# Design review: a minibinder for a putative FMN reductase

The starting design is a helical minibinder of 65 residues, set against a putative NADPH-dependent FMN reductase from Brochothrix thermosphacta, possibly just one domain of it. All structures and outcomes here are model predictions, and experiments might show otherwise.

Target: MTTITLIAGGYSEASRLTALIQKADAYCHPRHINFQVVQVHQLNAEALITADFKHPDIVAAHLLVEQSAAVIVVTPTFKASYSGILKTFLDLLPSRILKGKPVLPLALGGSKGHLLMLKYALEPILSELGAEFIAHGTYITDDQVTKDFNNNYHINEEATSRIESSLTSLLNQVSQQQTILVN

Starting design: SEEEEELRREKAYVDGQIGFLEDLRAKKKNDPNIPEKDLRLLAAAEATVMSADFQERVRQLEAAQ

The binder's helix 1 runs from the target's F53 and K54 loop onto the target helix bearing V59, H62 and L63, and also reaches target P94 and S95. Helix 2 lies against target L63 and Q67, while helix 3 bonds to S95. Each round mutates the reference, meaning the best design so far. Mutated residues are always the binder's, and their contact partners are the target's.

## The target's loops and the adjoining helix

Round 1 tries R57N in helix 3, where the arginine hydrogen-bonds to the backbone of target S95. The binder with R57N is predicted to underperform the reference. It has no reliable placement on the target, so contacts cannot explain the result. R57 stays.

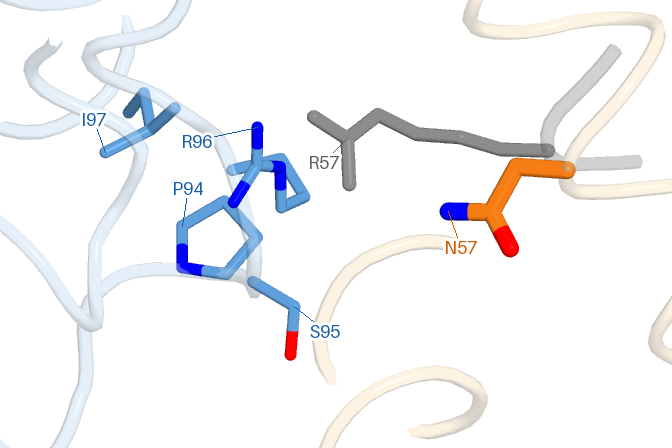
R57N near target P94, S95, R96 and I97, with the old side chain gray, the new one orange and target residues blue. Dashes in these pictures mark polar contacts in a single prediction; the text goes by what most predictions agree on, which may be fewer bonds.

Round 2 makes A12E in helix 1, at an alanine resting on target F53. The computed effect on binding is neutral. Glutamate rests on the same ring, apparently gaining nothing from its charge, and is not adopted.

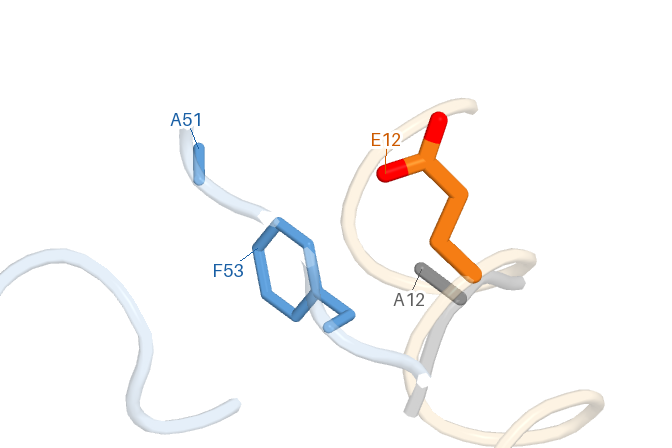
A12E with target A51 and F53.

Round 3 makes Q17H in helix 1, where glutamine hydrogen-bonds to the backbone of target V59. In the model, Q17H is likely an improvement, and it joins the reference. Histidine lies against V59, H62 and L63 and bonds to E66; a flat, polar ring plausibly suits this mixed surface. Binder Y13 and T48 also pick up E66, while A44 and T48 let go of Q67.

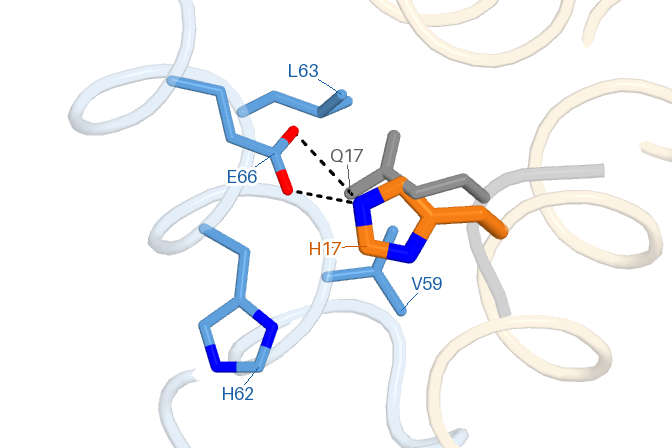
Q17H with target V59, H62, L63 and E66.

## Binder helices 2 and 3

Round 4 tests A45V in helix 2, at an alanine touching target L63. Binding-wise, the variant is predicted to be unchanged. Valine meets the same leucine and finds no new partner, so A45 remains.

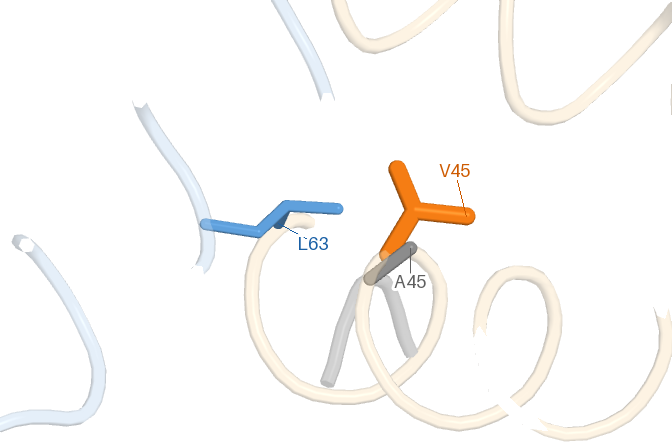
A45V with target L63.

Round 5 tests K37R in helix 2, where lysine has no consistent partner. The variant is expected to bind on par with the reference. Arginine only grazes target A60, probably too lightly to matter, and is not kept.

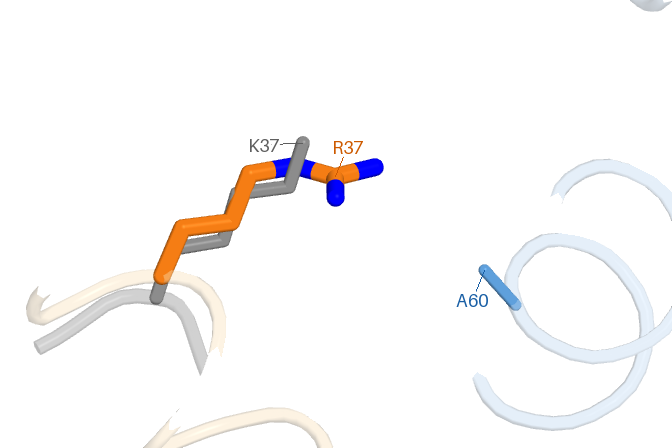
K37R with target A60.

Round 6 tries R57S, replacing an arginine that now leans on target P94 as well as bonding to S95. The binder with R57S is predicted to match the reference, which keeps R57. Serine makes no lasting contact, so those interactions look dispensable here. Why asparagine fared worse on the starting design is unclear.

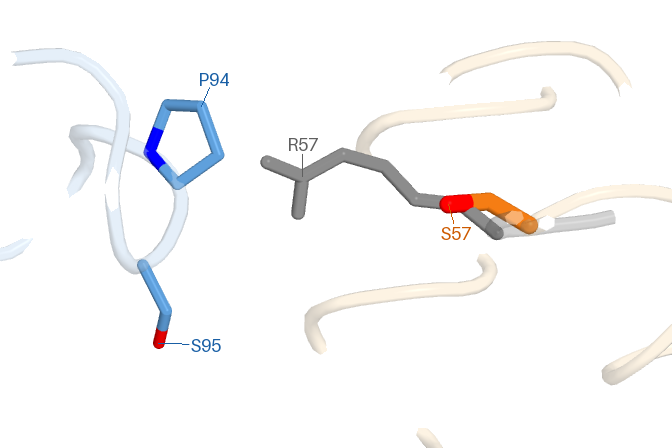
R57S with target P94 and S95.

## The target surface from F53 to L64

Round 7 combines A12Q+Y13F+F20Y in helix 1. A12 touches target F53, Y13 bonds to E66 and lies against it and P94, and F20 covers P56, V59, A60 and L63. The computed effect is favorable for binding, and all three carry forward.

Q12 adds K54 to its F53 contact, F13 sits among F53, H62 and P94, and Y20 covers the same patch as before. Binder L41 and A44 settle on L64 and L63, while hydrogen bonds from E6, H17 and R57 disappear. Broader packing may outweigh those bonds, but no single mutation can be credited.

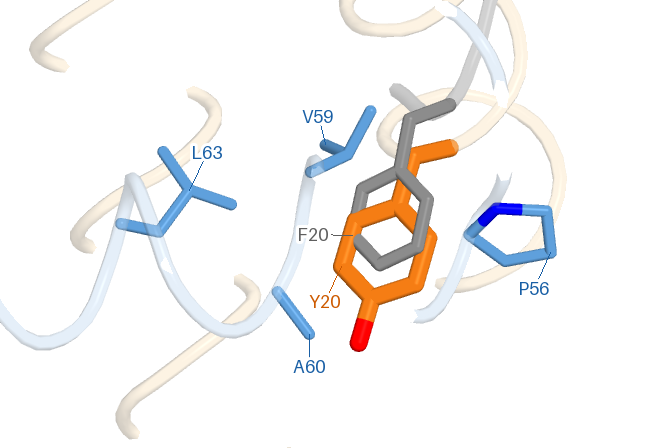
F20Y with target P56, V59, A60 and L63.

Round 8 makes Y20L, at the tyrosine spanning target P56, V59, A60 and L63. The prediction is a large setback, so Y20 stays. Leucine holds V59 and A60 but loses P56 and L63, although binder L41 now reaches L63. This patch seems to need the breadth of an aromatic ring.

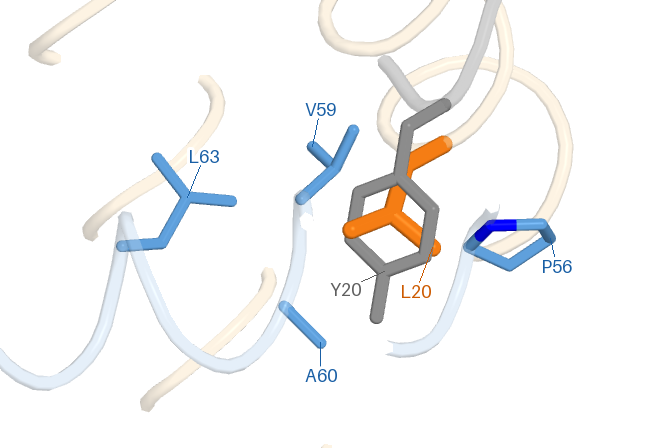
Y20L with target P56, V59, A60 and L63.

Round 9 pairs G16A+L41K. G16, in helix 1, skims target K54 and V59, and L41, in helix 2, rests on L64. Predicted binding is severely impaired, and the pair is dropped. The model cannot settle on a pose. An added methyl might crowd the interface, or a charge might sit poorly against leucine; the round cannot separate these.

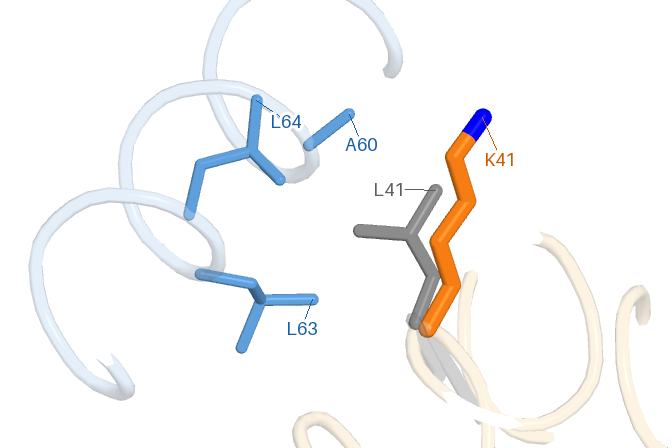
L41K laid onto the earlier design's pose, with target A60, L63 and L64.

## The Q36 strand and neighboring surfaces

Round 10 makes R40M in helix 2, where arginine only brushes target N34, Q36 and Q67. The variant is expected to bind more strongly and becomes the reference. Methionine lies against Q36 and Q67. Its flexible, uncharged chain can probably nestle along these glutamines without the cost of shielding a charge from water.

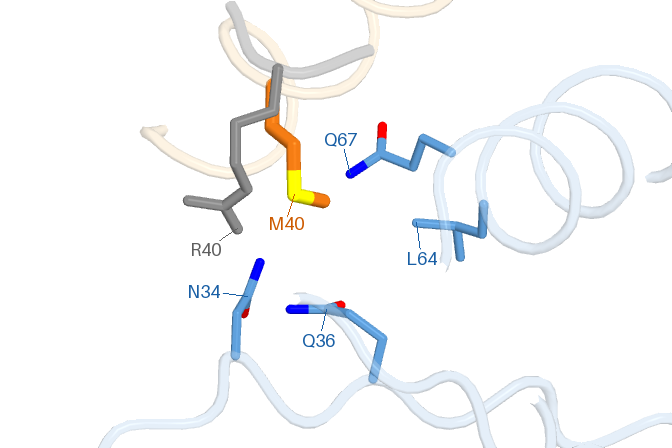
R40M with target N34, Q36, L64 and Q67.

Round 11 returns to K37R, with the lysine now lightly touching target Q36 and L64. The binder with K37R is predicted to match the reference, so K37 stays. Arginine gains a hydrogen bond to Q36, which may do little more than replace bonds to water.

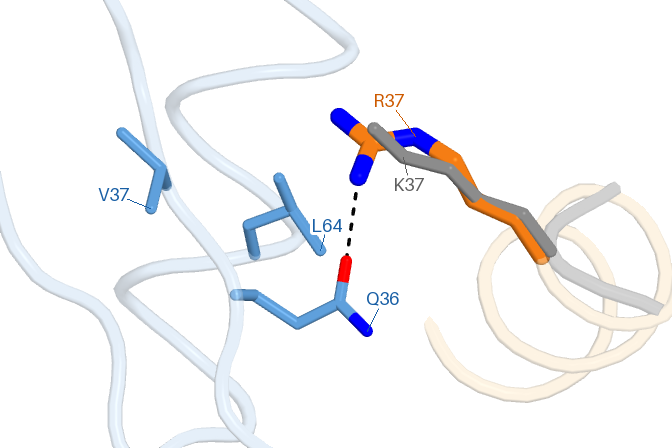
K37R with target Q36, V37 and L64.

Round 12 repeats Y20L with M40 in place, the tyrosine still covering target P56, V59, A60 and L63. The computed effect is strongly unfavorable for binding, and Y20 is retained. Leucine again misses P56 and L63; binder L41 gains A60, but A44 loses L63. The repeat supports the need for a broad ring.

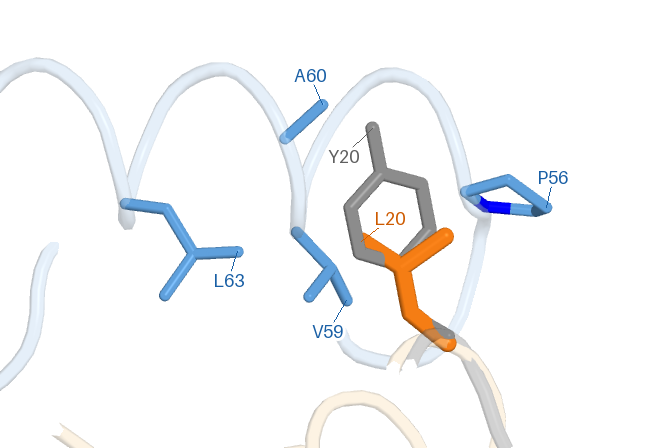
Y20L with target P56, V59, A60 and L63.

Round 13 pairs K37Q+R57F, at residues with only glancing contacts: K37 with target Q36 and L64, and R57 with P94. The pair is likely a major setback in the model and is discarded. Q37 bonds to Q36 and F57 finds no stable partner, while binder Q12 loses F53 and M40 loses Q36. Those losses may contribute, but cannot be assigned to either mutation.

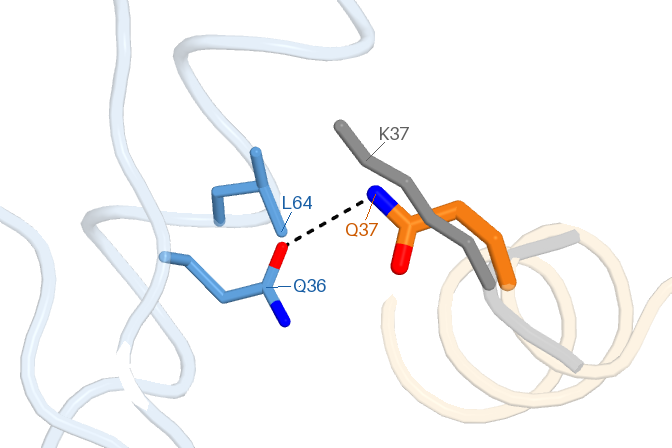
K37Q with target Q36 and L64.

## Along binder helices 1 and 2

Round 14 combines R9K+Y20L+M40R. R9 lies on target F53, Y20 on its P56 to L63 patch, and M40 on Q36 and Q67. Binding-wise, the variant is predicted to be badly impaired, and nothing carries forward. No dependable pose emerges. Y20L could account for this alone, and M40R undoes an earlier gain, so R9K cannot be judged.

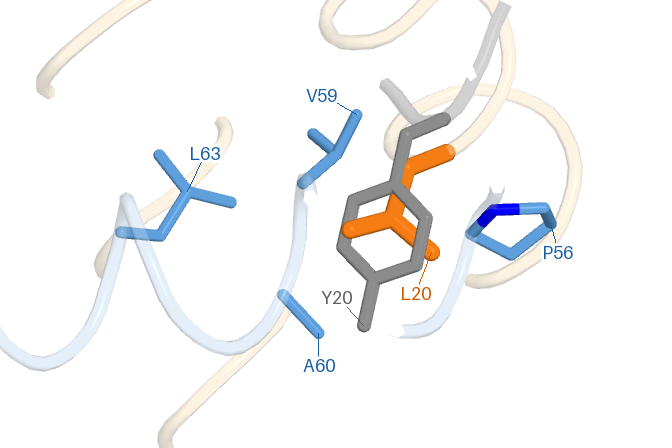
Y20L with target P56, V59, A60 and L63.

Round 15 makes R9W+F13V+H17F along helix 1. R9 touches target F53, F13 touches P94, and H17 touches V59 and L63. The variant is expected to bind far more weakly than the reference and is set aside. Its placement is uncertain. Added bulk at 9, a lost ring at 13 or lost polarity at 17 could each be responsible.

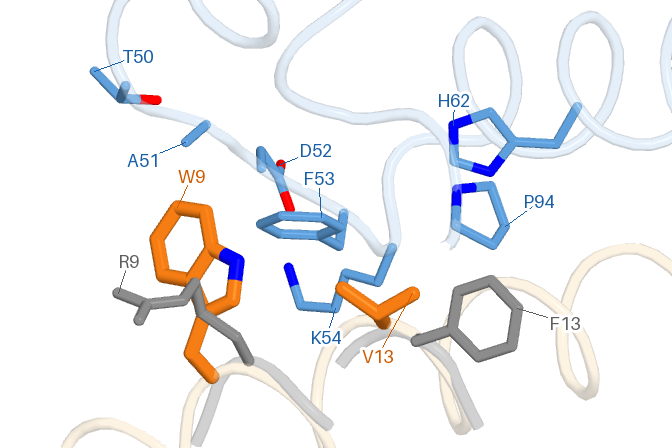
F13V and R9W laid onto the earlier design's pose, with target residues including F53, K54, H62 and P94.

Round 16 pairs E10D+T48V. E10, in helix 1, has no regular partner by now, and T48, in helix 2, touches target L63. The binder with both is predicted to outbind the reference, and both are kept. D10 stays clear of the target, while V48 meets H62, L63 and E66 and binder L41 gains L63. Swapping a hydroxyl for a methyl beside leucine is a plausible cause, though neither mutation is tested alone.

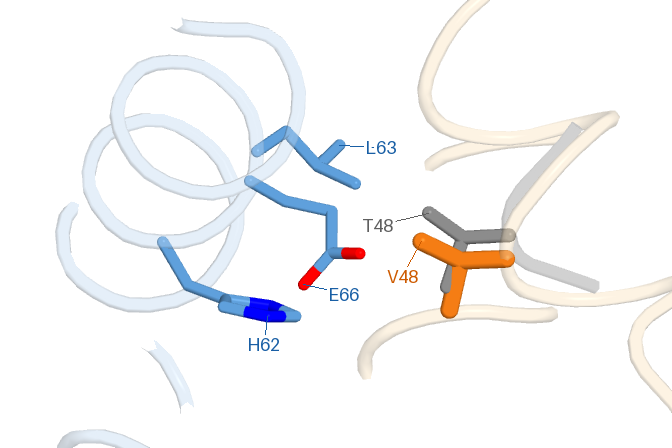
T48V with target H62, L63 and E66.

Round 17 pairs Q12V+A44N. Q12 lies along target F53 and K54, and A44 against L63 and Q67. The computed effect is sharply unfavorable for binding, and the reference stands. The model finds no convincing arrangement. Branched valine may suit the helix poorly, or asparagine may be too large and polar beside L63.

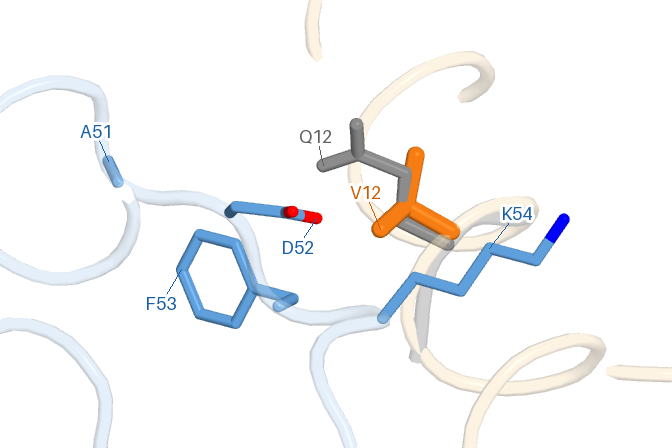
Q12V laid onto the earlier design's pose, with target A51, D52, F53 and K54.

## The resulting interface

The best design comes from round 16 and carries E10D+A12Q+Y13F+Q17H+F20Y+R40M+T48V. It is predicted to bind far better than the start, with a confidently modelled interface.

Final design: SEEEEELRRDKQFVDGHIGYLEDLRAKKKNDPNIPEKDLMLLAAAEAVVMSADFQERVRQLEAAQ

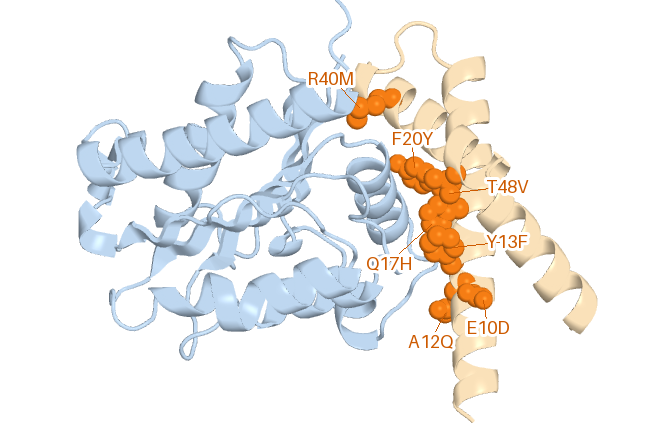
The whole final complex, with the target pale blue, the binder pale orange and side chains that differ from the start as orange spheres.

The predictions favor close packing on the target helix around L63. The clearest preference is an aromatic ring at binder position 20, covering P56, V59, A60 and L63. Single mutations also support histidine at 17, which ends up bonded to target H62, and methionine at 40, against Q36 and Q67.

With less direct evidence, the model favors nonpolar L41, A44, A45 and V48 on the binder around target L63 and L64, binder F13 against target H62 and P94, and binder R9 and Q12 along target F53. Hydrogen bonds to target S95 appear dispensable, and one from binder position 37 to Q36 brings no predicted gain.

Above all, the predictions argue against leucine at binder position 20. They also disfavor arginine at 40 and, on the starting design, asparagine at 57. Enlarging G16 or placing charged or polar groups at 41 and 44 deserves caution, though these changes fare badly only in combinations and are never tried alone.